The target is a DUF7659 family protein from Vibrio.

Target sequence: MKYLSDYTNDAMSTLFEKTGTFFAFSQEQFQEQAKEKAKYVSCGNGMYCQSEHIETLKTEYPTIIKNARELDLKENGESAIIRRELFNHECFYTNDIEEVVERLEPYGISEESIFNKFKEIRSKEDV

Starting minibinder: NPPLFDPYDLPAYNPEEVGENVDFEAQPTAFAREFLRENAGKGLSPRELVDKYREAFFRYVANQ

Backbone model:
Amino acid sequence: MKYLSDYTNDAMSTLFEKTGTFFAFSQEQFQEQAKEKAKYVSCGNGMYCQSEHIETLKTEYPTIIKNARELDLKENGESAIIRRELFNHECFYTNDIEEVVERLEPYGISEESIFNKFKEIRSKEDV
Amino acid sequence: NPPLFDPYDLPAYNPEEVGENVDFEAQPTAFAREFLRENAGKGLSPRELVDKYREAFFRYVANQ
């Protein structure tokens, strides 16, 4: 079973290379990675991007994440994704599906579908 | 509780903060702050810390 990051890593690395984007938490780390004479903007979370490429980063980043969710759905299907998340978030131990509901909202997967799958697994697998 | 990362706008975007004018002492977002706290005292070189953060960040944003 793949995680969503398995669908995004190569595309994100390519986008970072294309936009001159890197992480730094000190002046030394910044200077080691910054190209001479290039201008950078801070994007938060220790992320810096070449000023001339910031619009490319802003445009392509959300698309990479959206496409990854679509691939996840296409390759795995809704039922398998719900099962994966229910176990990853220990929902059968806590008896609480709310984090999975939040995680799967961007997939367009309803709370009703998640709850129905939760009940099905609990009944059939004695969890 | 504000979102940790907005897919349609970059968090903490500051067009006036460029190159040598960057305030590296500014408190990072919750994700970055927690990562730095969890890895404090592990003896990582500056490069090792950044490389590990890149991997964690890619996983983090994929799971938003």

All the complexes here are computer models, so structures and binding outcomes alike are predicted rather than measured.

The first mutant is F24L+Y53I. In the starting binder, loop residue F24 nestles among target F25, S26, Q27, F30 and Y48. Binder Y53, on helix 2, lies against target F23, F25 and N45 and hydrogen-bonds to the N45 backbone. The variant is predicted to bind worse, so the starting design remains the running best. No reliable pose emerges. Both replacements trade a ring for a smaller aliphatic group, and isoleucine has no hydroxyl, so either could be responsible.

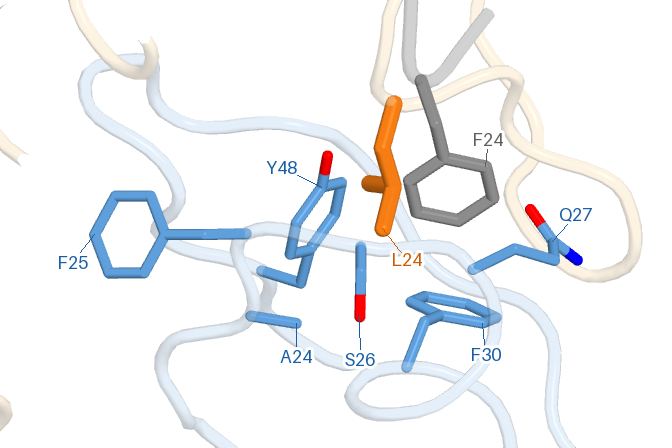
F24L beside target F25, Q27, F30 and Y48, with the old side chain gray, the new one orange and target residues blue. In every panel, a dashed line is a polar contact in that particular model; the text counts only contacts that most of the models share.

Next is Y53K+R59D, both on helix 2. Binder Y53 has the packing and hydrogen bond just described, while R59 only grazes target S5. When modeled, the pair appears to impair binding, and it is dropped. The binder's placement is uncertain, but a flexible, charged lysine is plausibly a poor substitute for a ring beside two target phenylalanines. The charge reversal at 59 may also contribute.

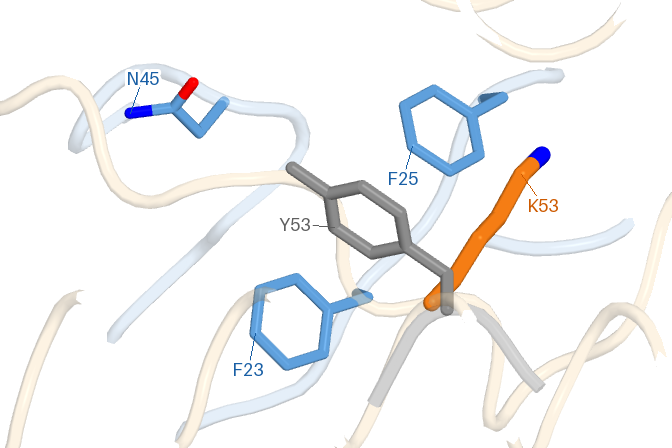
Y53K near target F23, F25 and N45, with the variant laid onto the earlier design's pose.

V50M+F57W changes two more helix 2 residues: V50 touches target F23 and Q29, and F57 touches target F23, N45 and M47. Predicted affinity seems lower than that of the running best, so neither is kept. There is no dependable pose to inspect. Both replacements add bulk around target F23, which makes crowding one possible explanation.

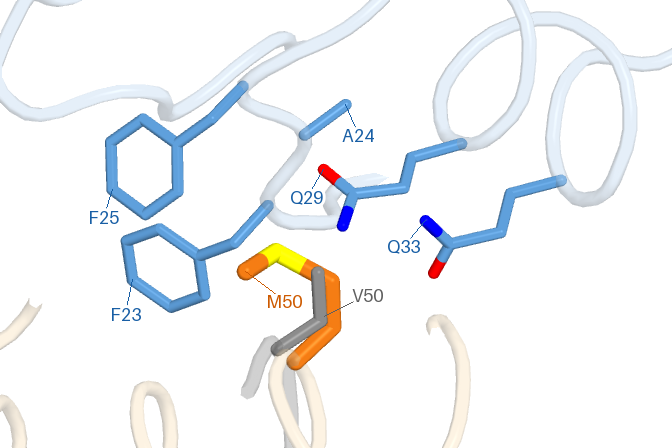
V50M with target F23, F25, Q29 and Q33.

Y8Q replaces a binder loop tyrosine that just brushes target P62. This variant is predicted to bind about as well, and the running best stays as it is. The glutamine's contacts cannot be assigned with confidence, but the result suggests that this peripheral ring contributes little.

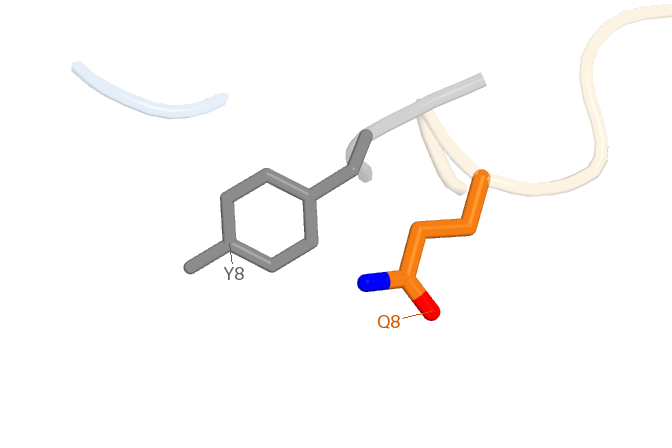
Y8Q, with no target residue close enough to be drawn.

In P7F+V50L, the residues replaced are a loop proline resting on target P62 and the helix 2 valine beside target F23 and Q29. The modeled combination appears to enhance binding, and it becomes the running best.

The pose shifts. Binder F7 now meets target C43, I54, L57 and K58, while L50 keeps the valine's partners and also reaches target F25. Binder L4 picks up target Y61 and binder P15 picks up target A34, although binder L10 leaves target I54 and K58, and binder Y13 leaves target V41. Both larger side chains plausibly cover more hydrophobic surface, but this mutant alone cannot divide the credit.

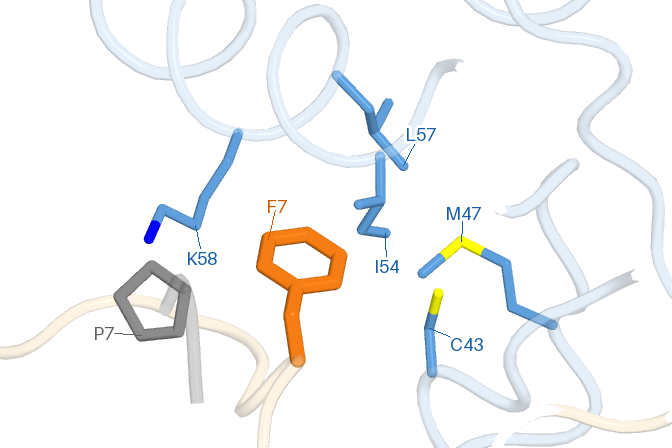
P7F among target C43, I54, L57 and K58, with the old binder laid onto the new pose.

On that background comes Y8D+Y53L. Binder Y8 has no consistent partner, whereas Y53 still sits against target F23, F25 and N45 and bonds to the N45 backbone. Computed affinity is far lower than that of the running best, and the pair is discarded. No trustworthy pose is available. Since Y8Q is tolerated, the lost ring and hydroxyl at 53 are the likelier cause, though a new negative charge at 8 could matter too.

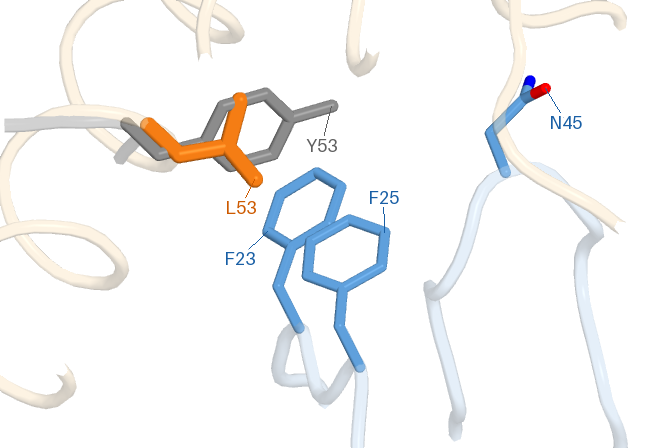
Y53L with target F23, F25 and N45.

L50V returns the helix 2 leucine, which touches target F23, F25 and Q29, to valine while keeping binder F7. The variant is predicted to bind worse, so leucine stays. Valine holds on to target F23 and Q29 but falls short of F25. Elsewhere, binder P46 gains packing and a backbone hydrogen bond with target Q29, and binder P15 loses target A34. This reversal isolates a benefit from leucine, probably its longer reach into the aromatic patch.

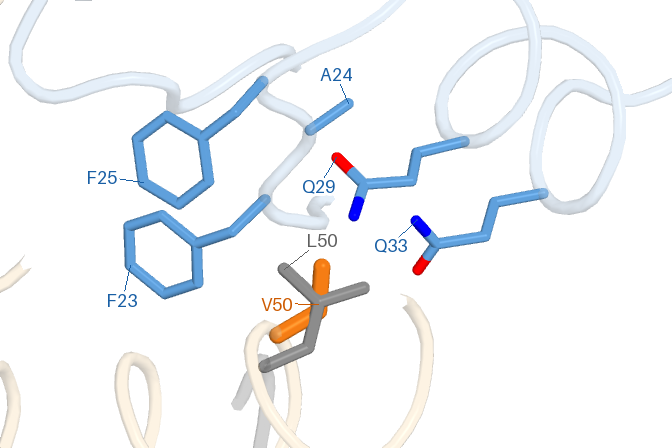
L50V beside target F23, F25 and Q29.

P15F puts an aromatic ring in place of the loop proline that touches target A34. In the model it appears to leave binding essentially unaffected, and it is not carried forward. Binder F15 lies against target V41, C43, I54 and K58, and binder F24 adds target A24, but binder L4 loses target Y61. The new packing may simply be offset by what the loop gives up.

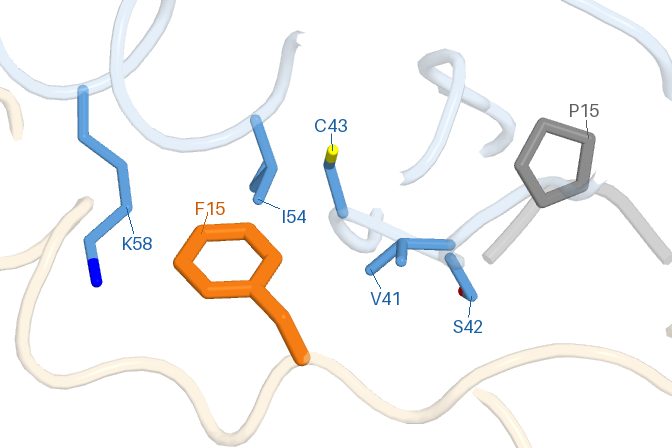
P15F near target V41, C43, I54 and K58, with the old binder laid onto the new pose.

L50M again replaces the leucine that contacts target F23, F25 and Q29. Predicted affinity seems lower than that of the running best, which keeps L50. The mutant has no convincing pose. With valine also behind leucine, the site seems to care about shape as well as hydrophobicity: methionine has the length, but its flexible, unbranched chain may fit less snugly.

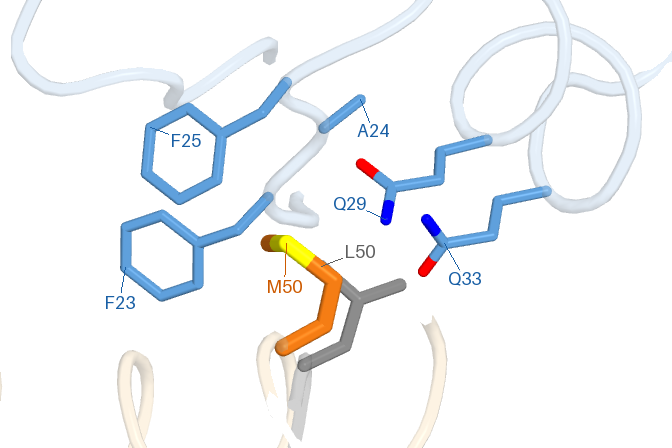
L50M with target F23, F25, Q29 and Q33.

F58H alters a helix 2 phenylalanine that leans on target M12 and F16. The variant is expected to bind worse, and F58 is retained. Its new contacts are uncertain, but histidine is smaller and more polar, so it probably suits this greasy stretch of target helix less well.

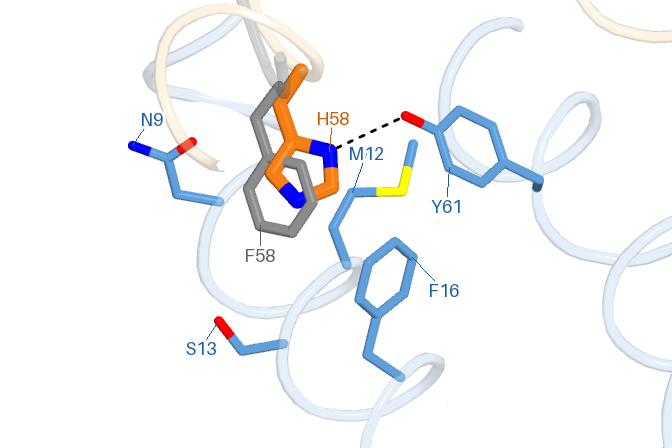
F58H with target N9, M12, S13, F16 and Y61.

P15E+N63Q changes the loop proline next to target A34 and a helix 2 asparagine that meets target R103 through packing and a backbone hydrogen bond. Modeled together, they appear to leave binding about the same, so neither is adopted.

In a shifted pose, binder E15 forms a salt bridge with target K58, and Q63 keeps the backbone bond. Binder Y13, V18 and Q27 gain contacts with target C43, Y40 and S42, respectively, while binder L4, F7 and Y53 lose packing on target Y61, C43 and N45. These changes may cancel, and an exposed salt bridge often gains little over contact with water.

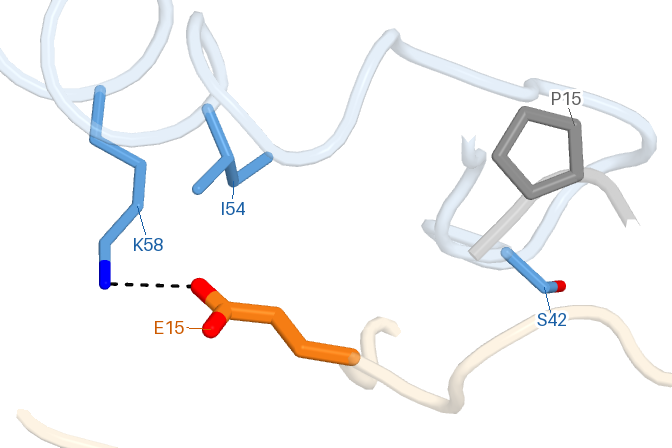
P15E near target S42, I54 and K58, with the old binder laid onto the new pose.

L10M+F57M replaces a loop leucine touching target S42 and the helix 2 ring lying on target F23, N45 and M47. Compared with the running best, computed affinity seems lower, and both replacements are dropped. The pose is unresolved. Together with the F57W mutant, this hints that phenylalanine fits position 57 particularly well, but each test includes a second replacement.

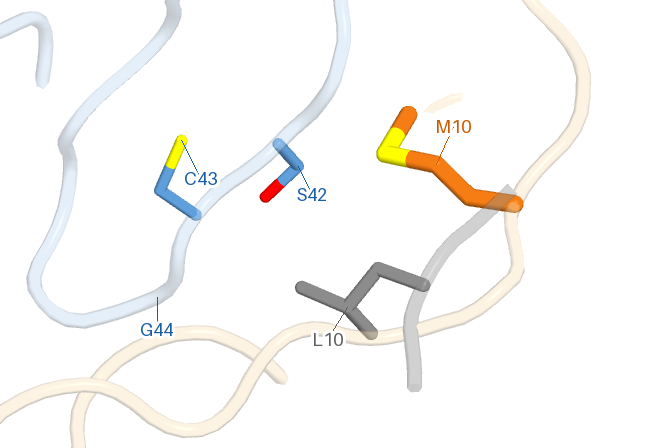
L10M near target S42, C43 and G44, with the variant laid onto the earlier design's pose.

Y13F removes the hydroxyl from a loop tyrosine that rests against target Y40 and pairs with it backbone to backbone. The variant is predicted to bind better and becomes the running best. Binder F13 keeps both interactions and adds target F30, V41 and Y48, probably because the ring can settle among them with no hydroxyl to bury. Binder N14 and R59 gain target K39 and S5, respectively. Meanwhile, binder F7 loses target I54 and K58, and binder Y53 loses its packing against target N45.

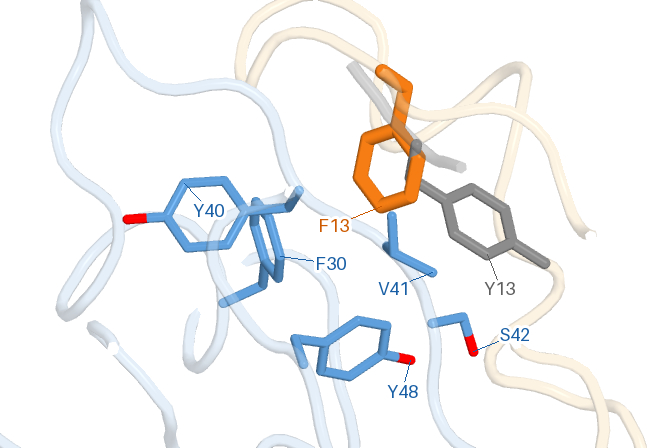
Y13F among target F30, Y40, V41 and Y48.

P15A+N63E comes next. By now binder P15 touches target A34, E36 and Y40, and binder N63 packs against and hydrogen-bonds to target R103. The modeled pair appears to enhance binding, and both replacements join the running best.

Binder A15 touches target Y40 and forms a backbone-to-backbone hydrogen bond with target A38, while E63 has a backbone hydrogen bond to target R103. Alanine has the amide hydrogen that proline lacks, which may permit the new pairing. Glutamate could also suit the nearby arginine, although no salt bridge appears. Neither replacement is tested alone.

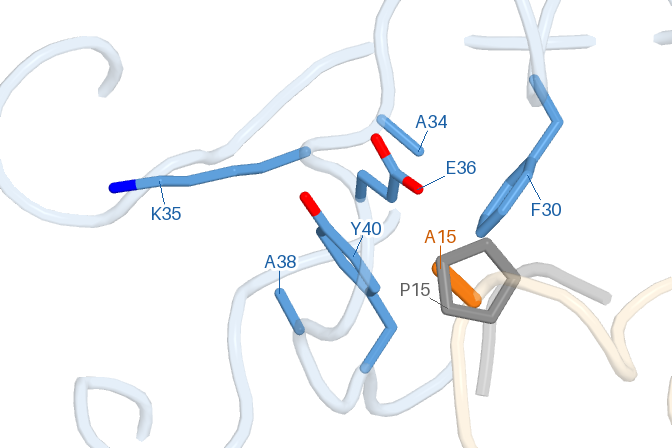
P15A with target A34, E36, A38 and Y40.

F13Y+F24M changes two loop rings. Binder F13 currently contacts target F30, Y40 and Y48, and binder F24 contacts target F25, S26, Q27, F30 and Y48. Predicted affinity seems lower than that of the running best, so both phenylalanines stay. Binder Y13 keeps only the backbone bond with target Y40, and M24 finds no lasting partner. Binder N14, A15 and V18 also lose their packing on target K39, Y40 and Q27. Both replacements probably cost something, consistent with the earlier mutants at these positions.

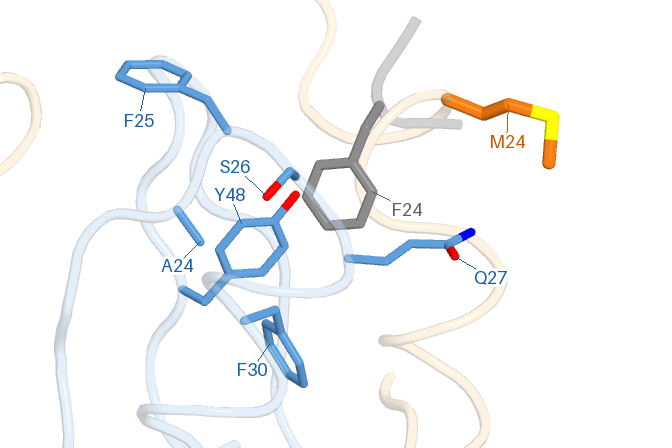
F24M beside target F25, S26, Q27, F30 and Y48.

A32K replaces a helix 1 alanine that touches target F25 and N45. The variant is predicted to bind better and becomes the running best. Binder K32 touches only target F25, with no salt bridge, so its own contacts do not explain the gain. The effect may be indirect: on helix 2, binder L49 gains target F25, L50 gains target A24, and P46 makes a backbone hydrogen bond to target Q29.

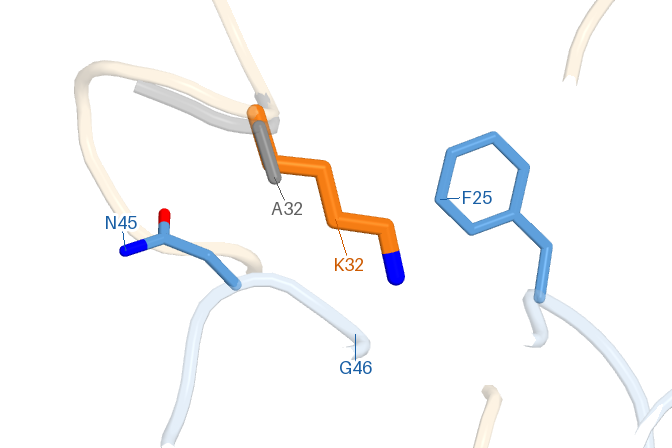
A32K with target F25, N45 and G46.

The best design overall is therefore P7F+Y13F+P15A+A32K+V50L+N63E. It is predicted to bind far better than the start, and its interface is modeled with confidence.

Final sequence: NPPLFDFYDLPAFNAEEVGENVDFEAQPTAFKREFLRENAGKGLSPRELLDKYREAFFRYVAEQ

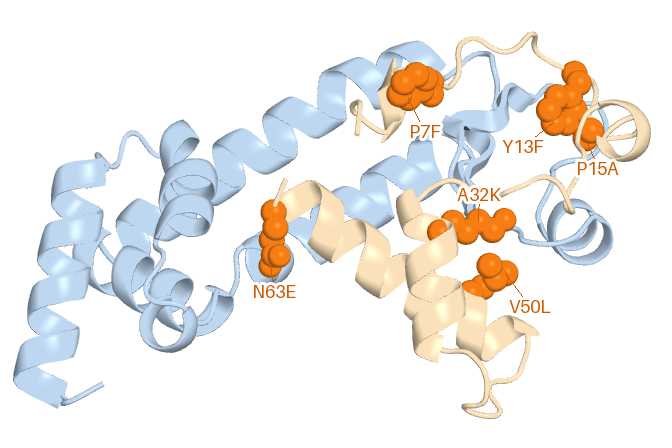
The whole final complex, with the target pale blue, the binder pale orange and side chains that differ from the start as orange spheres.

For this target, the predictions favor well-fitted hydrophobic side chains around its F23 and F25. On binder helix 2, that means leucine at 50 rather than valine or methionine, and probably tyrosine at 53 and phenylalanine at 57. Every mutant lacking either ring fares worse, though always with another replacement present. Against target M12 and F16, binder position 58 favors phenylalanine over the more polar histidine.

The patch around target F30, Y40 and Y48 favors phenylalanine over tyrosine at binder 13, and apparently phenylalanine over leucine or methionine at 24. The binder loop also pairs with the backbone of target Y40 and A38 through positions 13 and 15. Alanine at 15 is favored together with glutamate at 63, near target R103, and lysine is favored over alanine at 32.

Binder F7 is carried along, but it has no steady contact in the final model and its own value is unproven. Position 8 tolerates glutamine, and neither a large ring nor a salt bridge at 15 comes with a clear predicted gain. Above all, the models argue against trading the central aromatic rings for aliphatic, polar or charged side chains.